# Fitting a helical minibinder to an ABM domain

This site posed a problem of mixed chemistry. Leucines, prolines and alanines lay close to lysines, arginines and a glutamate, so a binder had to cover nonpolar surface while accommodating charges that are costly to remove from water. The target was an ABM domain-containing protein from Mycobacteriaceae, and the binder was a helical miniprotein of 90 residues.

Target sequence: MTVTVILELRFKPDEVAAGRELMGRALQDTRAFDGNVRTDVLVDEDDEAHWLVYEIWETVEHDQAYRAFRAGEGKLTQLPPLLAAPPVKTRYVTSDI

Starting binder sequence: SLLERLLRRLEREGRDAIRSMGPSDVVSFARYLLSEVEREALRGESAEEAARIIDEAKRELLRIIREALRDRDPEEVRRIAIEFAASVLL

Predicted starting complex, target first:
Amino acid sequence: MTVTVILELRFKPDEVAAGRELMGRALQDTRAFDGNVRTDVLVDEDDEAHWLVYEIWETVEHDQAYRAFRAGEGKLTQLPPLLAAPPVKTRYVTSDI
Amino acid sequence: SLLERLLRRLEREGRDAIRSMGPSDVVSFARYLLSEVEREALRGESAEEAARIIDEAKRELLRIIREALRDRDPEEVRRIAIEFAASVLL
């Protein structure tokens, strides 16, 4: 069963360009990772520093394997200095509505 | 429940220890506590239930960090919270 993840990022206003460059590279790895069905960046039209990263994974295990990658070899050490607030991650299941 | 037991353990083991730590030690220690929760959750639960427990533990650790460090410089606490959250949420 697929898993949907929404990751909310809030960049410092003067770091948005750096954030776009960093996340552009990082999400290439994300989209190539085993089990990634899709990954989109949604930018708040009223605040270019406010993003939602919308991810669909084939299974919970695929999502967990990706998170393990980011905790180790794929750690994004350059990301925290660019952020104005802690990221928020929420996992969802798809409704049949 | 396993979730309630693990969250109480995080509070008991984390609060006072974190209060006296430097910034980099806070993140490392919180990640260590999280790894203990991960091990416990994955040992006894389905992958889906373990994922829920682990995500809740991440939120609880973030709350514990903010509470334990509430008397420090707010900007320092914000930096620590950002570093922890980014390191575990990816």

All structures and binding outcomes described here were computed, not measured.

At the start, the binder's fourth helix rested on a target loop that includes P80, L83, P86 and P87. Its third helix met target V60 and E61, on a helix, and R91, on a strand. Each candidate was made from the current lead, the best design up to that point, and compared with it.

## 1. R31Q and L62Q

Within the binder, R31Q and L62Q left predicted affinity about the same. In helix 2, R31 had placed a positive charge near target K75, which the neutral glutamine only grazed. Position 62, in helix 3, traded a faint contact with target P86 for one with P87, while binder A86 lost its packing against P87. Any relief of repulsion may have been small or offset, and the starting design was kept.

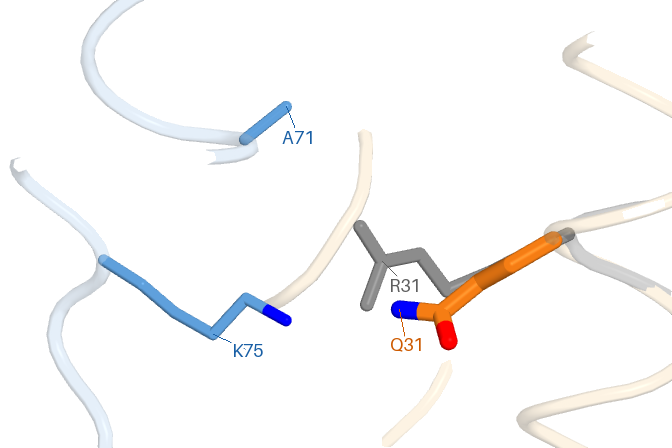
R31Q beside target A71 and K75, with the old side chain gray, the new one orange and target residues blue. Throughout, dashed lines are the polar contacts of just the one model drawn; the text goes by what most predictions agree on, which may be fewer bonds.

## 2. A81Q and A86V

Relative to the current lead, A81Q and A86V, both in helix 4, made the predicted interaction stronger. Alanine 86 had rested on target P80 and P87; valine kept both and reached L79. Binder A85 also gained contact with target P87, although binder R78 lost a hydrogen bond to the backbone of target A84. Position 81 only brushed target P86 before and after, so fuller hydrophobic packing by valine was the likelier, though unisolated, cause. Both replacements were carried forward.

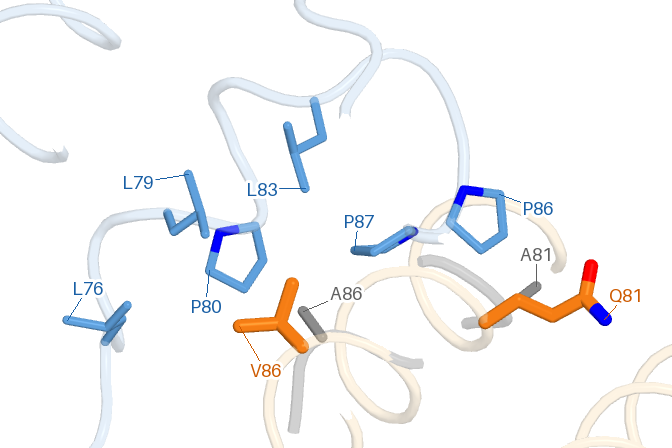
A86V and A81Q with target L79, P80, P86 and P87.

## 3. R31Y and E48L

In silico, affinity with R31Y and E48L declined sharply. In the current lead, R31 donated a hydrogen bond to the backbone of target A71, whereas tyrosine merely lay against that residue. In helix 3, leucine 48 scarcely reached target V60, against which glutamate had packed. Greater hydrophobicity had not brought a better fit, and either loss could have mattered.

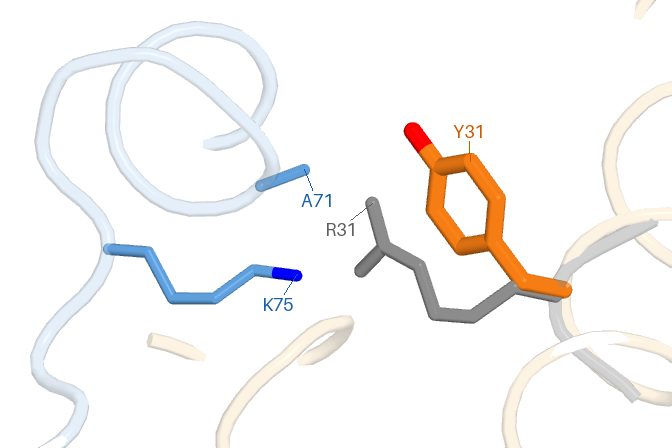
R31Y near target A71 and K75.

## 4. R31N and A51K

The candidate with R31N and A51K was predicted to be a far weaker binder than the current lead. The short asparagine lost the hydrogen bond to target A71 and found no lasting partner. In helix 3, A51 had sat lightly beside target V60, Q64 and R91. Lysine packed against Q64 but brought its charge near R91, a plausible source of repulsion. Binder A47 also lost contact with target E61.

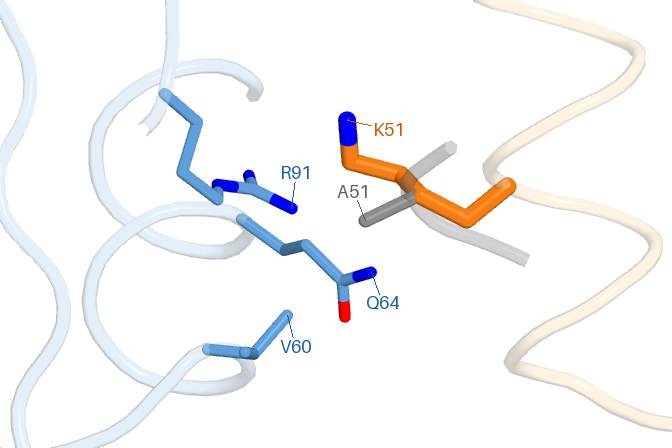
A51K among target V60, Q64 and R91.

## 5. R78W, V86L and L90I

With R78W, V86L and L90I, modelled binding was likely much looser. Binder R78, in helix 4, had only skimmed target A84, but V86 had covered target L79, P80 and P87. Binder L90, just past that helix, had packed against target L7 and L79 while its backbone hydrogen-bonded to R67. The candidate could not be placed reliably on the target, so its new contacts were unknown.

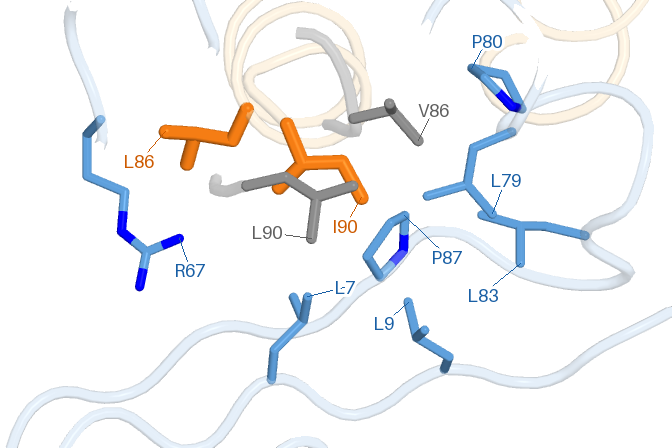
L90I and V86L with target L7, R67, L79, P80 and P87.

## 6. V86I and L90M

The replacements V86I and L90M greatly decreased predicted affinity. Both kept their old partners, with isoleucine adding target L83 and methionine adding target L9, M23 and P87. Binder L89, however, lost its packing against P87. These contacts did not explain so large a decline, though crowding or the cost of immobilizing a flexible methionine might have contributed.

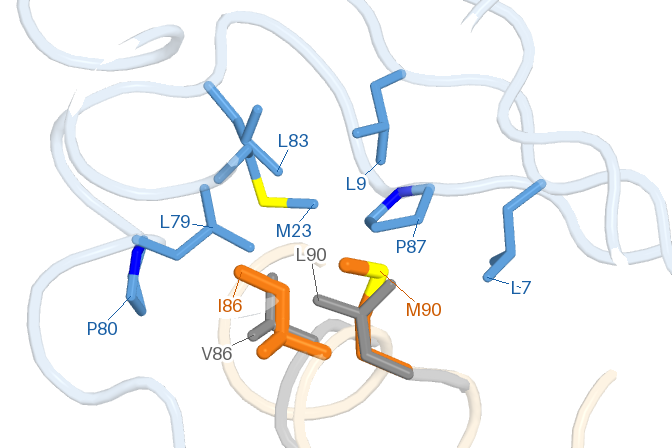
L90M and V86I among target L7, L9, M23, L79, L83 and P87.

## 7. R31K and L90Q

Compared with the current lead, R31K and L90Q weakened the computed interaction. Lysine remained near the like charge of target K75 but lacked arginine's hydrogen bond to A71. Glutamine kept the backbone bond to target R67 while losing the packing against L7 and L79, which probably suited a polar amide poorly. Binder A85 also slipped off target P87. Binder R79 gained hydrogen bonds to the target backbone at P80 and L83, but approached the positive K12.

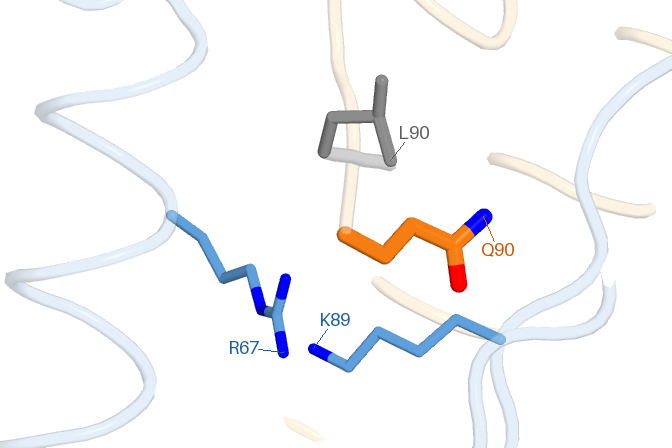
L90Q near target R67 and K89, with the old binder laid onto the new pose.

## 8. A47P, R70S and L89F

With A47P, R70S and L89F, computed affinity improved over the current lead. Proline 47, in helix 3, packed against target E61 as alanine had, and binder loop position 70 had no stable target contact in either form. Phenylalanine 89, in helix 4, retained leucine's contact with target K89 but not P87. The contacts offered no clear reason for the gain, although proline may have stiffened the local backbone. All three replacements were carried forward.

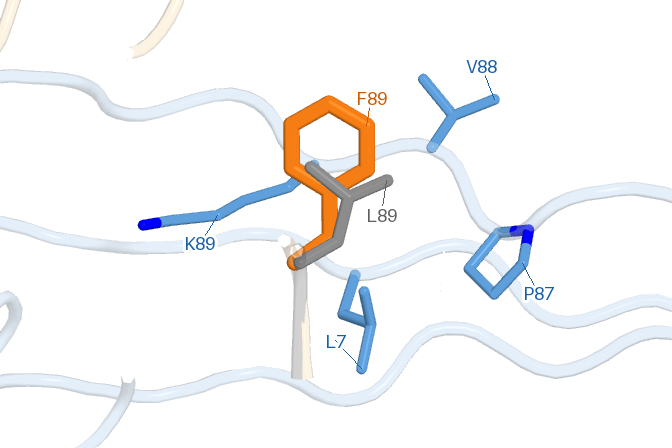
L89F beside target L7, P87, V88 and K89.

## 9. P47R, I82K and F89E

The candidate bearing P47R, I82K and F89E was a far weaker binder in the prediction. Binder P47 had met target E61, and F89 had lain against target K89. In helix 4, I82 had covered target P80, L83, A85 and P86. No dependable arrangement emerged for the new complex. Placing lysine against that nonpolar loop was a plausible penalty, but all three replacements introduced charge.

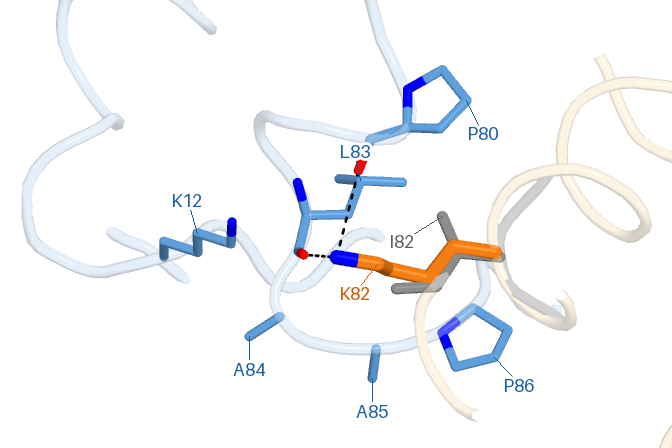
I82K with target K12, P80, L83, A85 and P86.

## 10. D55Q and E83M

After D55Q and E83M, the binder was expected to hold the target much more loosely. In helix 3, D55 had formed a salt bridge with target R91, whereas neutral glutamine only brushed K89 and R91. Binder position 83, in helix 4, stayed at the fringe of target P80. The lost charge pair seemed the likelier cause, though binder R31 and E48 also lost their respective contacts with target A71 and V60.

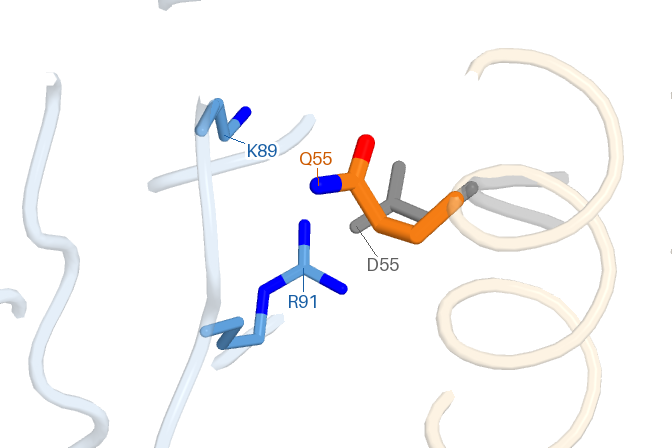
D55Q opposite target K89 and R91.

## 11. R52M and A85L

Within the binder, R52M and A85L sharply reduced predicted affinity. Position 52, in helix 3, lost a marginal contact with target R91. In helix 4, alanine 85 had fitted against target P86 and P87, but leucine met only P87. Binder E83 and F89 gained packing, while the backbone of A51 lost a hydrogen bond to target R91. The scattered changes suggested that the larger leucine had shifted the binder's seating.

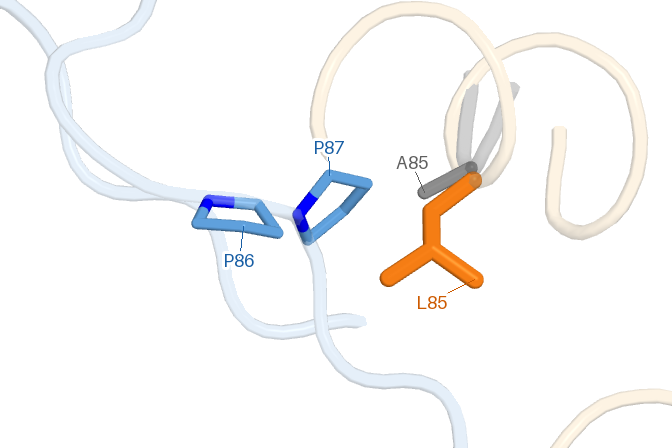
A85L against target P86 and P87.

## 12. A85M and V86F

Relative to the current lead, A85M and V86F made the modelled interaction far weaker. The compact alanine and valine had together covered target L79, P80, P86 and P87, and their successors yielded no trustworthy complex. A proline-rich loop has limited flexibility, so it may have been unable to make room for the added bulk.

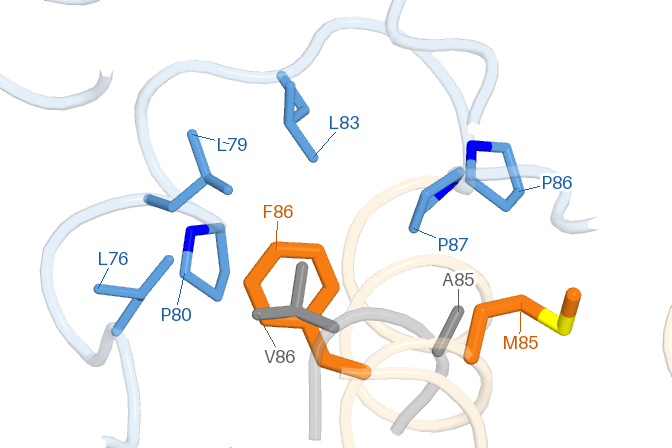
V86F and A85M with target L79, P80, P86 and P87.

## 13. D55N, R78K and F89Y

In silico, D55N, R78K and F89Y brought a decline in affinity. Asparagine, close to aspartate in shape but uncharged, gave up the salt bridge to target R91. Position 78 still only grazed target A84, while tyrosine 89 added target P87 and V88 to its contact with K89. Elsewhere, binder R79 and E83 gained contacts, and R31, E48 and A51 lost them. As in candidate 10, the result pointed toward a need for charge at position 55 without isolating it.

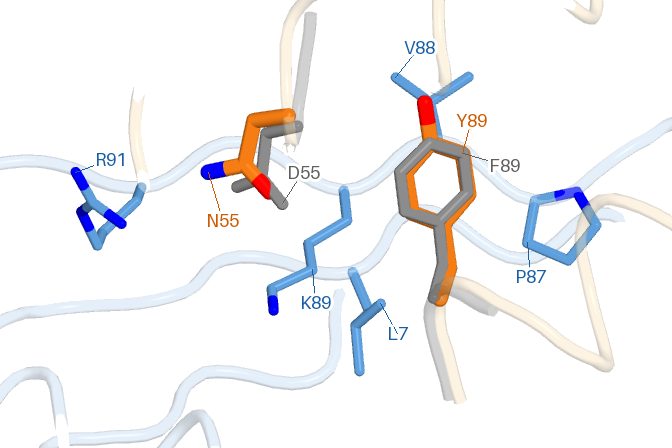
F89Y and D55N beside target P87, V88, K89 and R91.

## 14. Q81R and L90R

The Q81R and L90R candidate was predicted to bind far more weakly than the current lead. Binder Q81 had been peripheral, beside target P86, whereas L90 had nestled among target L7, L79 and P87. The new complex was too uncertain to interpret, but burying a charged arginine among those nonpolar residues would probably have been costly.

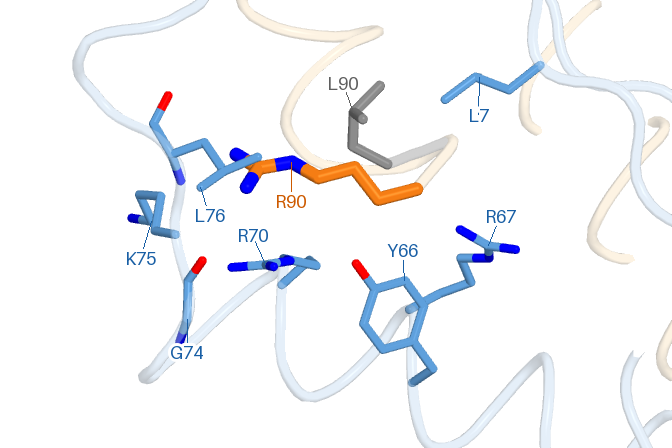
L90R laid onto the earlier design's pose, near target L7, Y66, R67, R70 and L76.

## 15. E11R and L34A

With E11R and L34A, modelled binding was likely tighter than that of the current lead. Neither position, in helices 1 and 2 respectively, touched the target consistently before or after. Elsewhere, binder L90 gained packing against target L9, and binder K58 no longer sat near the like charge of target K89. Any benefit was presumably indirect, perhaps through an adjustment of the helical bundle. Both replacements were carried forward.

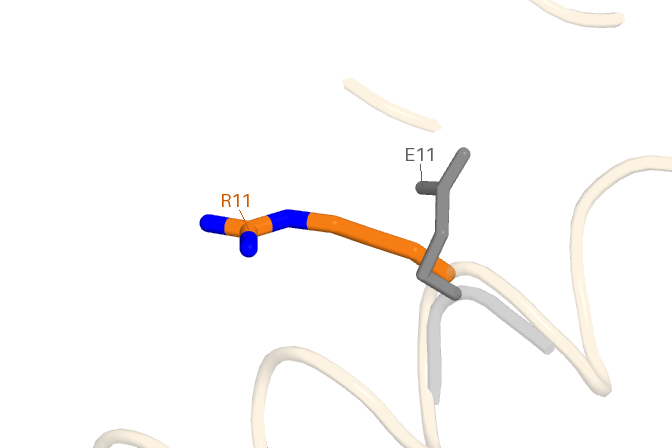
E11R, with no target residue close enough to be drawn.

## 16. P47N, A51D and Q81F

Together, P47N, A51D and Q81F greatly decreased predicted affinity. Asparagine 47 kept the packing against target E61 and added hydrogen bonds to E61 and Q64. Where A51 had offered a backbone hydrogen bond to target R91, aspartate formed salt bridges with R67 and R91 and engaged V60 and Q64, but neared the negative D63. Position 81 remained marginal.

Meanwhile, binder D55 lost a salt bridge with target K89, binder L90 lost its contacts with target L9 and R67, and binder K58 approached the positive R67. The new polar network may have formed at the expense of more valuable interactions.

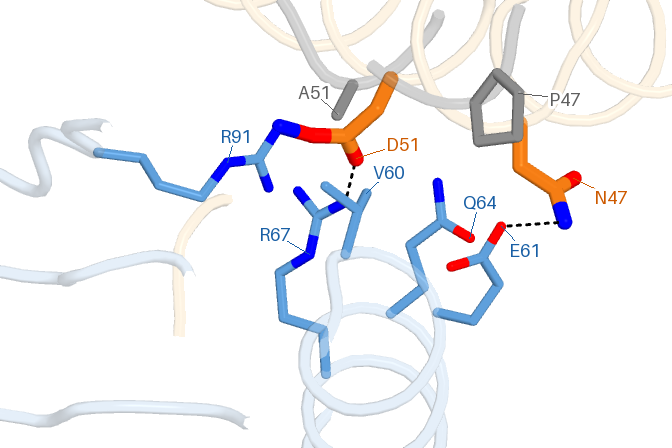
A51D and P47N among target V60, E61, Q64, R67 and R91.

## 17. I82L, F89E and L90I

Against the current lead, I82L, F89E and L90I made the computed interaction much weaker. Binder I82 had covered the target's nonpolar loop, F89 had lain along target K89, and L90 had met target L7, L9, L79 and P87. No reliable binding geometry remained. Glutamate might have paired with K89, but could not replace an aromatic surface, and leucine and isoleucine branch differently despite their equal size. Any of these differences could have contributed.

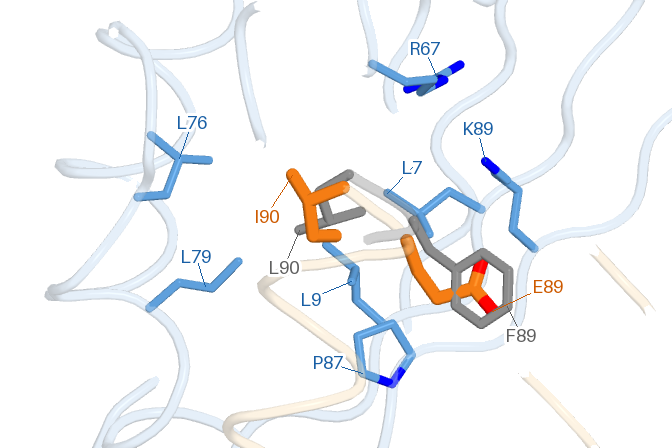
L90I and F89E with target L7, L9, L79, P87 and K89.

## 18. P47V and V86A

Computed affinity declined with P47V and V86A. Valine 47 kept contact with target E61 and added V60, which binder E48 released. Alanine 86 lost target L79 and scarcely reached P80 and P87. Binder E83 gained contact with target P80, but binder L90 lost target L9. This reversal supported the inference from candidate 2 that valine filled space that alanine could not.

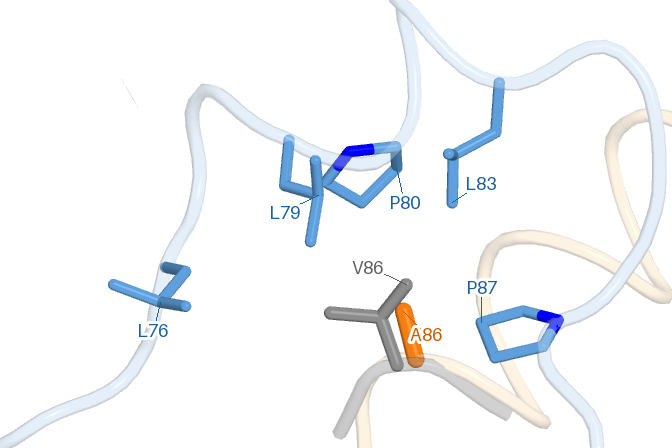
V86A beside target L79, P80, L83 and P87.

## 19. Q81L and I82W

The candidate with Q81L and I82W was predicted to be a far weaker binder. Binder Q81 had hardly touched target P86, whereas I82 had fitted against target P80, L83, A85 and P86. The new side chains could not be located with confidence, but tryptophan's large, rigid ring was plausibly too bulky for that space.

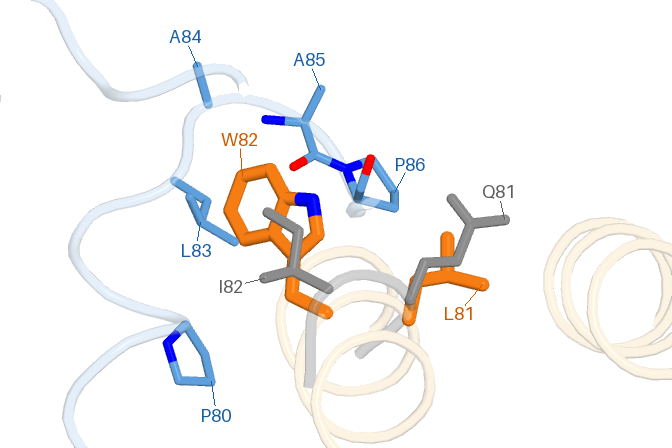
I82W and Q81L with target P80, L83, A84, A85 and P86.

## The resulting design and the target's preferences

Candidate 15 was the best overall, with predicted binding far better than the start and a confidently modelled interface. It carried E11R, L34A, A47P, R70S, A81Q, A86V and L89F.

Final binder sequence: SLLERLLRRLRREGRDAIRSMGPSDVVSFARYLASEVEREALRGESPEEAARIIDEAKRELLRIIREALSDRDPEEVRRIQIEFAVSVFL

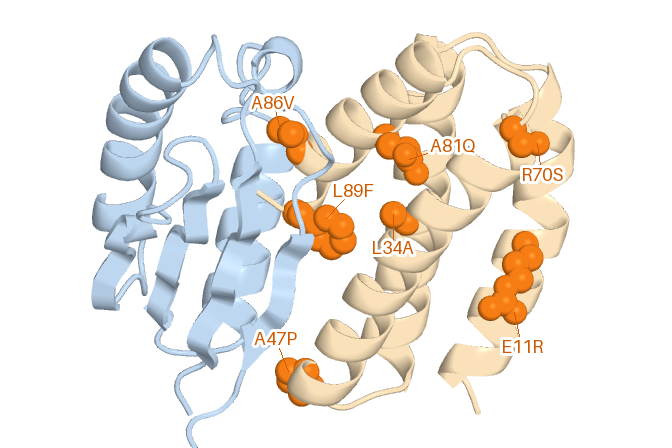
The final complex, with the target pale blue, the binder pale orange and side chains that differ from the start as orange spheres.

Because every candidate combined replacements, preferences at single positions remained inferences. The predictions favored a closely fitted nonpolar face on the binder's fourth helix and terminus: I82 on the target's proline-rich loop, a small alanine at 85, valine at 86, phenylalanine at 89 along target K89, and leucine at 90 among target L7, L9, L79 and P87.

Around that face, they favored a negative aspartate at binder position 55, opposite target K89 and R91, and arginine at 31 once it could reach the backbone of target A71. Binder P47, E48 and the small A51 completed the contact with target E61, V60 and R91.

The predictions disfavored charge at binder positions 82, 89 and 90, extra bulk at 51, 82 and 85, anything larger than valine at 86, and neutralizing D55. Even conservative exchanges on the nonpolar face accompanied large predicted losses, so the modelled site appeared to reward exact shape more than additional contacts.